# Fitting a nanobody to the apple allergen Mal d 1

## The starting nanobody on its target

The target is Mal d 1, a major allergen of apple and a relative of the birch pollen allergen Bet v 1. The structures and binding outcomes described here are all computed from models of the two proteins together; none has been measured.

Target sequence, Mal d 1: MGVFTRTDEYTSPIPPDRLFKALVLDAHILIPELMPEAVKSIDTLEGDGRAGSIKKINFAEGIQLKSVINRVDEVDEENFVYAYTLVEGEPLVVEKLEYITYKAKFEAASDGGSKNRLVSNYYTKGDIVLKEEEIKAGREKALGMYRVVETYLLQNPDAYA

The binder is a nanobody, a single antibody domain that reaches its target mainly through three loops, CDR1, CDR2 and CDR3. Residues are numbered sequentially along each chain, not by an antibody scheme.

Starting binder sequence: QVQLVESGGGLVQAGGSLRLSCTASGYTFFNYLLAWYRQAPGKERELVAAIWNIGFMIYADSVKGRFTISRDNTKNTVSLQMDSLKPEDTAVYYCNARGPPVRKPKPKRFWGQGTQVTVSS

Modelled complex:
Amino acid sequence: MGVFTRTDEYTSPIPPDRLFKALVLDAHILIPELMPEAVKSIDTLEGDGRAGSIKKINFAEGIQLKSVINRVDEVDEENFVYAYTLVEGEPLVVEKLEYITYKAKFEAASDGGSKNRLVSNYYTKGDIVLKEEEIKAGREKALGMYRVVETYLLQNPDAYA
Amino acid sequence: QVQLVESGGGLVQAGGSLRLSCTASGYTFFNYLLAWYRQAPGKERELVAAIWNIGFMIYADSVKGRFTISRDNTKNTVSLQMDSLKPEDTAVYYCNARGPPVRKPKPKRFWGQGTQVTVSS
Repeated sequence: MGVFTRTDEYTSPIPPDRLFKALVLDAHILIPELMPEAVKSIDTLEGDGRAGSIKKINFAEGIQLKSVINRVDEVDEENFVYAYTLVEGEPLVVEKLEYITYKAKFEAASDGGSKNRLVSNYYTKGDIVLKEEEIKAGREKALGMYRVVETYLLQNPDAYA
Repeated sequence: QVQLVESGGGLVQAGGSLRLSCTASGYTFFNYLLAWYRQAPGKERELVAAIWNIGFMIYADSVKGRFTISRDNTKNTVSLQMDSLKPEDTAVYYCNARGPPVRKPKPKRFWGQGTQVTVSS
């Protein structure tokens, strides 16, 4: 089993506490409300949303992926760290990967906004070697969802303030 | 008031292409989600493709790789390029504009009157 690591960095004018509240703490309510065309619901199957919890993301009908199952690994409200593992539902996980781990950290930037970092680890089955093209679509989708939430926060200055 | 007007529908043979266009008047939708839906006889209306102002796009699984959504905010237009058409794509296609991402109240939605696409085998 090998591991394939990618780091994505994004800047935002939104401060890290607002992003963390929107993208992590309230995401199960906010994201289906902002993007019903993509996400039908986010359900907590086990736990209270903290480390050890199991969450199911149900996508809108007819969209390529029906659902994914995530296990929450870390929720650090002091340092704005959110880590989770995608354990089921992603076709790449069925065919080539054991699982994918994600760790997001939201940091203050000197201009009053944030510098945000996402580390993704793709744990391969056997001696499989991943290609960039195989993970490109998922990374673009994650960025797109992040930017939709950012747009909401920009247009609603009091949200999660 | 606000009107969404679709064009570009018609009859085409399987494997062919069509380009749908939708132009908004009476309002500027630059920050709206723009989308195409379709409804085949006896079926519910379903999302075909959507494009957010920031360029994020989603596609129904049944059309991915064959259809391409795009928008031109300067012309207040959303388009759907439909390639490799199949008889299963036969439907009335509707342009839709959904208000900016807000929680409450629910954003406004506007619908066009629809344009027929018929794909013959």

In the model, the nanobody sits across a long helix near the end of the target, a shorter helix that includes Glu33 and Leu34, and the nearby loops. CDR2 supplies much of the nonpolar contact: the binder's Trp52, Ile54 and Phe56 pack along target residues Met35, Lys141, Gly144, Met145, Arg147 and Val148, while Ile58 rests on Glu37 and Ala38. Leu33 of CDR1 also packs on Glu37. CDR3 is rich in positive charge. Its Arg98 and Arg109 form salt bridges with the target's Glu37, Arg103 pairs with Asp26 and Glu33, and Pro101 packs on Leu34 and Tyr152.

This design is the first baseline. Each step below changes the current baseline, and the baseline moves only when a variant ranks higher.

## CDR3 arginines beside Glu37

The first step puts threonine in place of Arg98 and glutamine in place of Arg109. Both arginines form salt bridges with the target's Glu37, and the side chain of Arg98 also hydrogen-bonds to the backbone of Leu34. The pair is predicted to be very harmful, and the baseline stays. The model does not settle on a reliable placement for the variant, so its new contacts cannot be read. A likely reason is charge: threonine and glutamine are polar but neutral, and neither can form a salt bridge with Glu37.

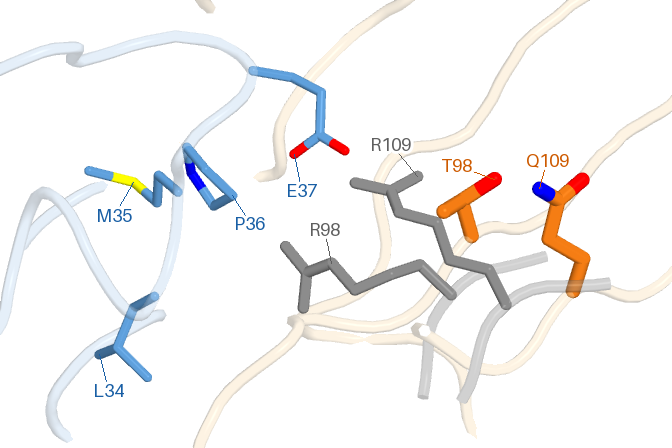
Threonine in place of Arg98, near target residues Leu34, Met35, Pro36 and Glu37; the old side chain is gray, the new one orange and the target blue. Only one of the repeated predictions is pictured each time, with dashes for its possible hydrogen bonds; the description keeps to bonds found in a majority of the models.

## CDR2 and CDR3 along the long helix

The next step starts again from the original design, with leucine in place of Ile54 and asparagine in place of Pro101. Ile54 packs on the target's Arg147 and Val148, and Pro101 on Leu34 and Tyr152. Predicted affinity falls sharply, and the baseline is kept. Again the modeled position is too uncertain to interpret. Asparagine is more polar than proline and may suit the nonpolar parts of Leu34 and Tyr152 less well, but the leucine came with it, and the two effects cannot be separated.

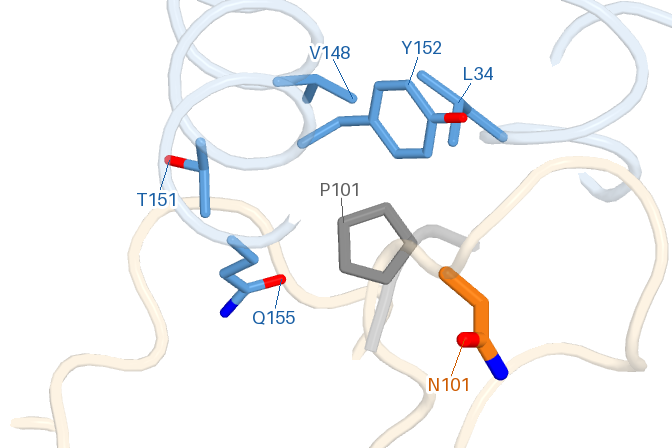
Asparagine in place of Pro101, near target residues Leu34, Val148, Thr151, Tyr152 and Gln155.

Position 54 changes again in the following step, this time to valine, alongside threonine in place of Pro100. Ile54 has the contacts just described, while Pro100 only grazes the target's Gln155. This variant ranks far higher than the baseline and replaces it. Val54 still packs on Arg147 and Val148, and Thr100 now packs on Tyr152. Elsewhere, the binder's Asn31 gains a hydrogen bond to Gln155, while Arg103 gives up its salt bridges with Asp26 and Glu33. Valine probably works because it stays nonpolar while being slightly smaller, though the share owed to Thr100 is unknown.

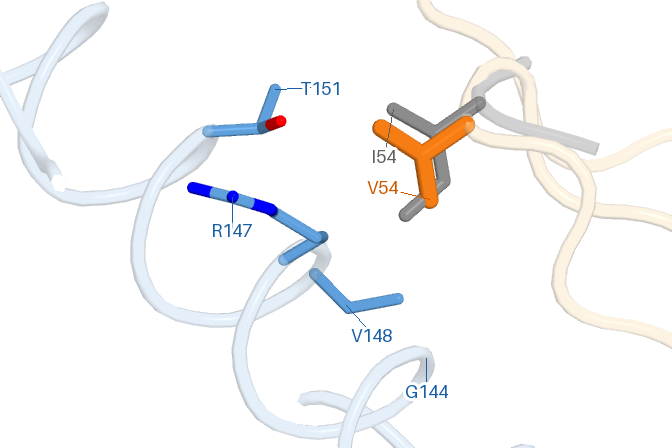
Valine in place of Ile54, near target residues Gly144, Arg147, Val148 and Thr151.

## CDR1 and its neighbors around Glu37

From the new baseline, one step places tyrosine in place of Leu33 and tyrosine in place of Arg103. Leu33 packs on the target's Glu37; Arg103, since the last change, has only a slight contact with Asn156. The double replacement is predicted to weaken binding greatly, so the baseline is unchanged. Tyr33 still packs on Glu37, and Tyr103 lies only lightly against Tyr152. Neighboring Tyr32 gains contacts with Leu34 and Val148, but Asn31 loses its contact with Gln155. These contacts do not clearly explain so large a drop.

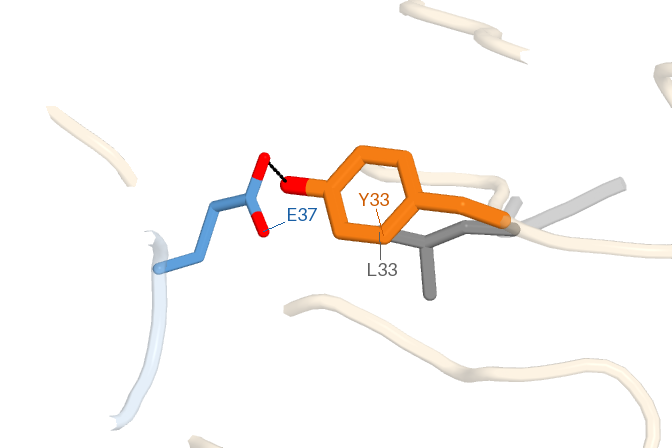
Tyrosine in place of Leu33, near target residue Glu37.

Another step sets tyrosine in place of Trp52 and lysine in place of Arg109. Trp52 packs on the target's Met35 and Val148, and Arg109 holds a salt bridge with Glu37. Predicted binding is strongly reduced, and the baseline stays. Tyr52 keeps the packing of the tryptophan and even adds a hydrogen bond to Glu37, whereas Lys109 has no lasting contact with the target. The lost salt bridge is a plausible cause. Lysine carries the same charge as arginine, so here charge alone does not secure the contact.

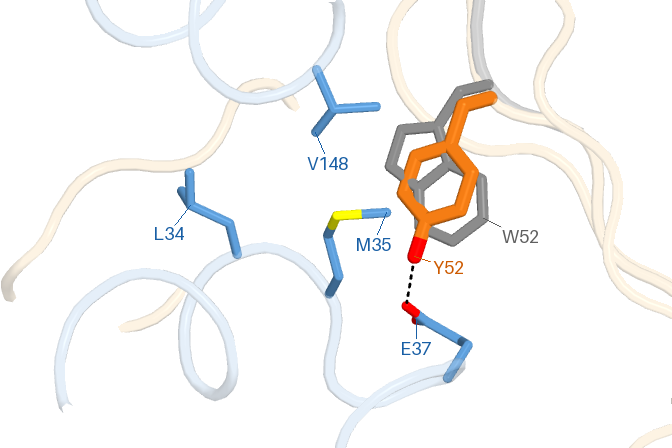
Tyrosine in place of Trp52, near target residues Leu34, Met35, Glu37 and Val148.

Tyrosine in place of Leu33 returns in the next step, now paired with leucine in place of Phe56. Leu33 packs on Glu37, and Phe56 lies across the target's Met35, Lys141, Gly144, Met145 and Val148. The variant ranks far lower than the baseline, which is retained. Tyr33 again packs on Glu37, while Leu56 touches only Lys141 and Gly144. The smaller leucine covers less of the helix, which may contribute, but Tyr33 has now been present in two steep drops and is equally suspect.

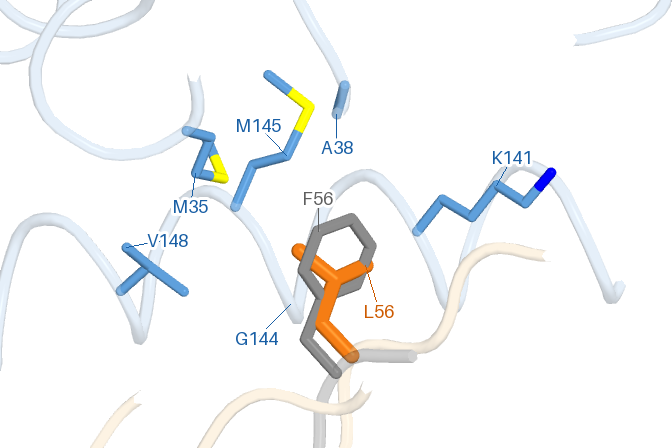
Leucine in place of Phe56, near target residues Met35, Ala38, Lys141, Gly144, Met145 and Val148.

A further step puts arginine in place of Tyr59 and isoleucine in place of Arg98. Tyr59 makes only light contact with the target's Gly62 and Ile63, while Arg98 has its salt bridge with Glu37 and its hydrogen bond to the Leu34 backbone. The change is predicted to be harmful, and the baseline holds. Arg59 still does little, and Ile98 merely brushes Glu37. Isoleucine has no charge or polar group with which to replace what Arg98 provides, which is the likeliest reason for the loss.

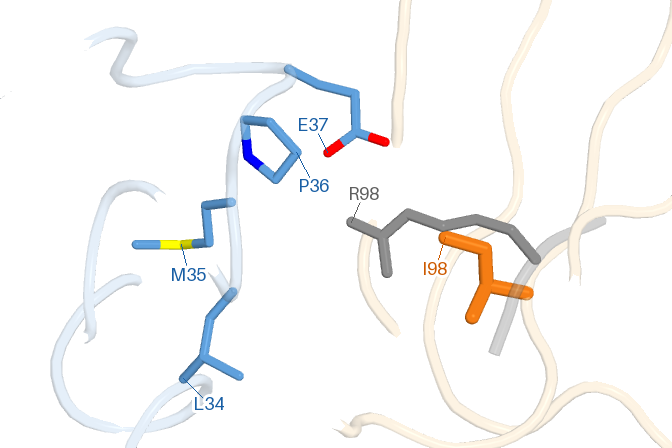
Isoleucine in place of Arg98, near target residues Leu34, Met35, Pro36 and Glu37.

## Position 56 beside Lys141 and Gly144

Phe56, with its broad packing on the long helix and Met35, is the focus of the next step: asparagine takes its place, and tryptophan goes in place of the lightly placed Tyr59. Predicted affinity falls by a large margin, and the baseline stays. No dependable arrangement emerges from the model. Asparagine is polar and smaller than phenylalanine, so it probably cannot replace the nonpolar packing, although Trp59 may also play a part.

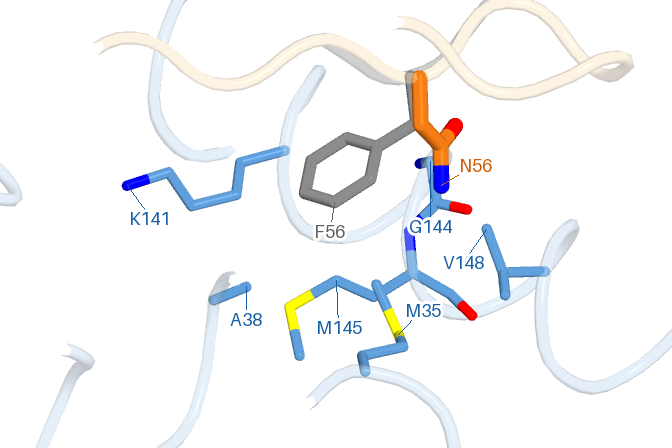
Asparagine in place of Phe56, laid onto the earlier design's pose, near target residues Met35, Ala38, Lys141, Gly144, Met145 and Val148.

Aspartate in place of Phe56 comes next, together with glutamine in place of Asn31, which hydrogen-bonds to and packs on the target's Gln155. This pair, too, is predicted to be very harmful, leaving the baseline as it was. The placement is unreliable once more. Aspartate's negative charge might seem suited to the nearby Lys141, yet any such attraction evidently does not make up for the other effects of the pair. The loss of nonpolar packing is a reasonable suspect.

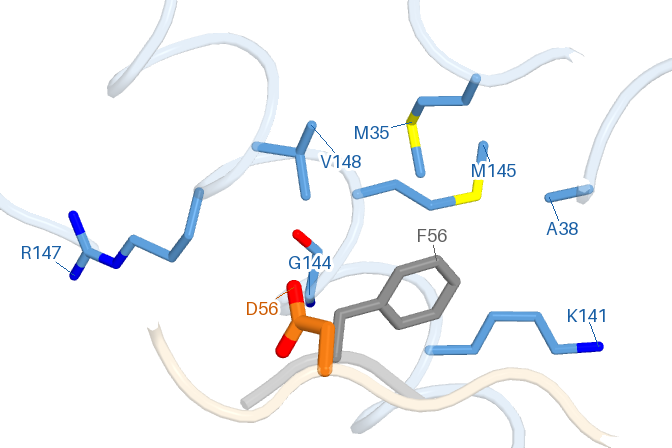
Aspartate in place of Phe56, laid onto the earlier design's pose, near target residues Met35, Ala38, Lys141, Gly144, Met145, Arg147 and Val148.

Leucine in place of Phe56 then appears again, without Tyr33 and with arginine in place of Gly99, a residue that has no lasting contact with the target. Predicted binding is improved, and this variant becomes the baseline. Leu56 keeps its packing on Lys141, Gly144 and Met145 but gives up Met35 and Val148. Pro101 now packs on Thr151, Tyr152 and Gln155, while Asn31 loses its contact with Gln155. Arg99 still touches nothing steadily. Leucine is smaller but remains nonpolar, which may be enough here; what Arg99 adds is unclear.

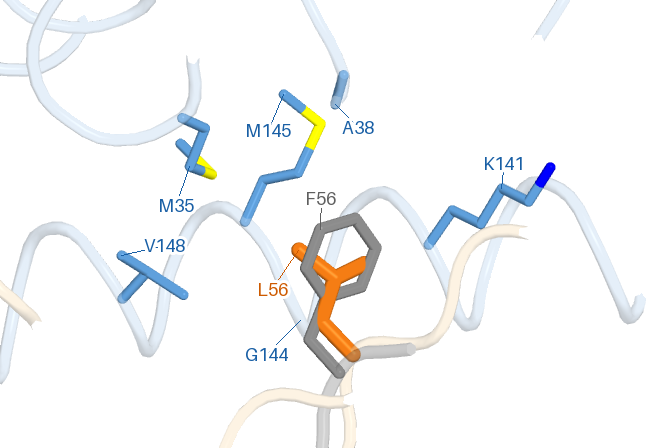
Leucine in place of Phe56, with glycine at 99 also changed in this variant, near target residues Met35, Ala38, Lys141, Gly144, Met145 and Val148.

The new baseline is then tested with arginine in place of Leu56 and isoleucine in place of Arg109. Leu56 packs on Lys141, Gly144 and Met145, and Arg109 forms its salt bridge with Glu37. The result is a steep predicted loss of binding, and the baseline remains. The variant's position cannot be trusted in detail. Arg56 would bring positive charge toward the positive Lys141, and Ile109 cannot form a salt bridge, so either replacement could be to blame.

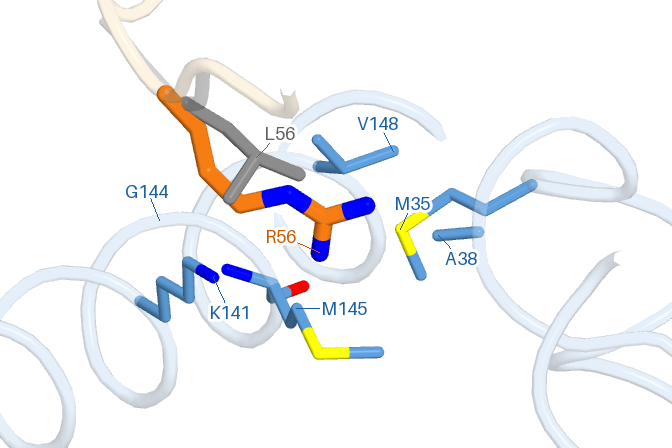
Arginine in place of Leu56, laid onto the earlier design's pose, near target residues Met35, Ala38, Lys141, Gly144, Met145 and Val148.

Serine in place of Leu56 follows, with asparagine in place of Lys104, which makes only a faint contact with the target's Glu33. This variant ranks far lower, and the baseline is kept. Its modeled pose is also uncertain. Serine is small and polar, so it likely offers little of leucine's nonpolar packing, though the change at 104 is not excluded as a cause.

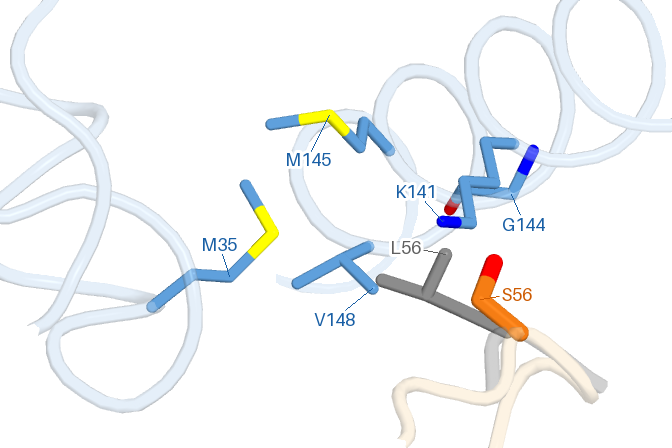
Serine in place of Leu56, laid onto the earlier design's pose, near target residues Met35, Lys141, Gly144, Met145 and Val148.

## CDR1, CDR2 and the reach of CDR3

Next, phenylalanine stands in place of Leu33 and phenylalanine in place of Arg103. Leu33 packs on Glu37; in the current baseline, Arg103 packs on the target's Leu30, Glu33, Leu34 and Tyr152 and has regained its salt bridge with Glu33. The pair is predicted to be harmless, with no real gain, so the baseline does not move. Phe33 still packs on Glu37, and Phe103 packs on Ile29, Leu30, Glu33 and Tyr152. Nonpolar and aromatic contact may compensate for the lost salt bridge.

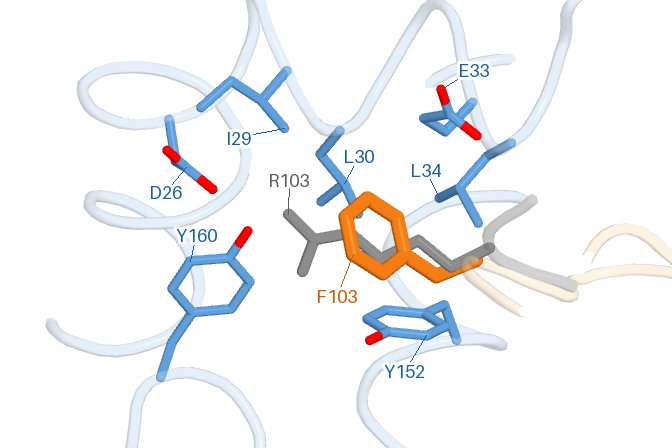
Phenylalanine in place of Arg103, near target residues Asp26, Ile29, Leu30, Glu33, Leu34, Tyr152 and Tyr160.

Tryptophan in place of Leu56 is then joined by aspartate in place of Tyr59, which barely reaches the target's Ile63. Leu56 has its usual packing on Lys141, Gly144 and Met145. Predicted binding is essentially unchanged, and the baseline stays. Trp56 spreads further, adding Met35, Ala38 and Val148, while Asp59 remains at the margin. The large nonpolar surface is evidently accepted, but the wider contact brings no predicted advantage in this pair.

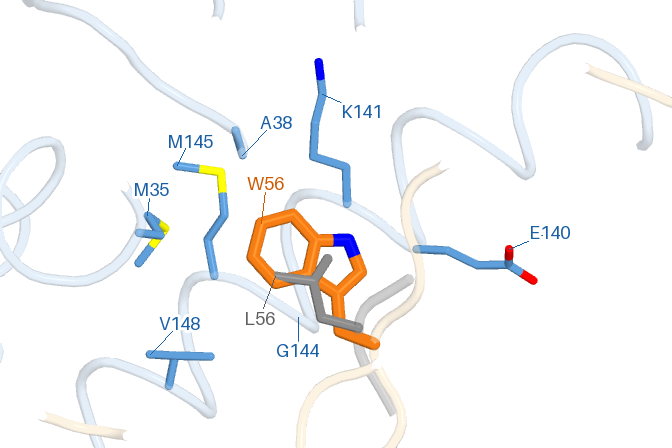
Tryptophan in place of Leu56, near target residues Met35, Ala38, Glu140, Lys141, Gly144, Met145 and Val148.

The following step combines isoleucine in place of Leu33, which packs on Glu37, with leucine in place of Val102, which lightly touches the target's Glu33 and Leu34. The combination is predicted to weaken binding, and the baseline holds. Ile33 now only skims Glu37, and Leu102 shifts to slight contact with Gln155 and Asn156. Ile58 also loses its packing on Glu37, and Pro101 its packing on Thr151. Both replacements stay nonpolar, so the weaker packing is a more likely reason than any change in polarity.

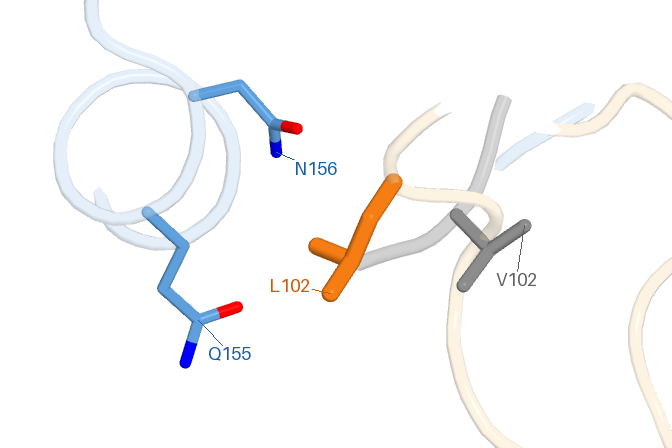
Leucine in place of Val102, with the old binder laid onto the new pose, near target residues Gln155 and Asn156.

One more step places tryptophan in place of Val54 and tyrosine in place of Pro101. Val54 packs on Arg147 and Val148, and Pro101 on Thr151, Tyr152 and Gln155. The variant ranks lower than the baseline. Trp54 keeps Arg147 and gains a hydrogen bond to Thr151 but loses Val148; Tyr101 reaches Val148 but loses Tyr152. The much bulkier side chains may fit this surface less well, despite their added contacts.

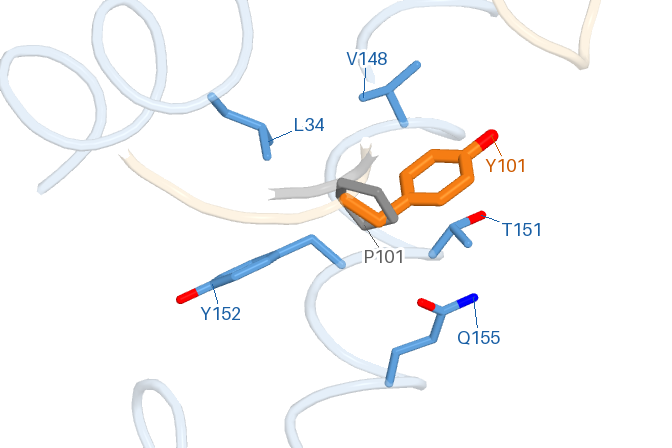
Tyrosine in place of Pro101, near target residues Leu34, Val148, Thr151, Tyr152 and Gln155.

## What this surface asks of a binder

The best design overall is therefore the one that joined Leu56 and Arg99 to the earlier Val54 and Thr100. It is predicted to bind far better than the starting nanobody.

Best binder sequence: QVQLVESGGGLVQAGGSLRLSCTASGYTFFNYLLAWYRQAPGKERELVAAIWNVGLMIYADSVKGRFTISRDNTKNTVSLQMDSLKPEDTAVYYCNARRTPVRKPKPKRFWGQGTQVTVSS

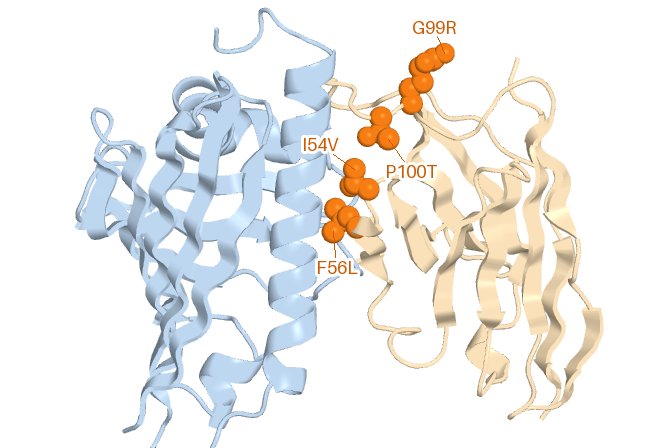
The whole complex, with the target pale blue, the binder pale orange and the side chains that differ from the start, at 54, 56, 99 and 100, shown as orange spheres.

The predictions favor a nonpolar side chain at binder position 56, against the target's Lys141, Gly144 and Met145. Phenylalanine, leucine and tryptophan all appear in well-ranked designs, whereas every variant with asparagine, aspartate, arginine or serine there falls steeply. Position 54, facing Arg147 and Val148, favors compact valine. Isoleucine serves in the weaker starting design, and the variants with leucine or tryptophan drop, though each also changed Pro101. That proline is best left alone, with the same doubt attached.

Around the target's Glu37, the predictions favor keeping arginine at 98 and 109. Neutral replacements at either position accompany losses, as does lysine at 109, but none was tried alone. At 33, leucine and phenylalanine are both acceptable, while tyrosine appears only in variants that fall far and isoleucine in one that falls less. Trp52 is worth keeping for its packing on Met35 and Val148, although its only replacement came with a change at 109.

Position 103 seems more flexible: arginine can pair with Glu33, and phenylalanine can pack nearby instead. Position 59 sits at the edge and tolerates aspartate alongside Trp56. The gains credited to Thr100 and Arg99 remain uncertain, because each arrived with a change in CDR2. The broader lesson is to keep nonpolar packing along the long helix and positive charge beside Glu37, and not to assume that more contacts mean stronger predicted binding.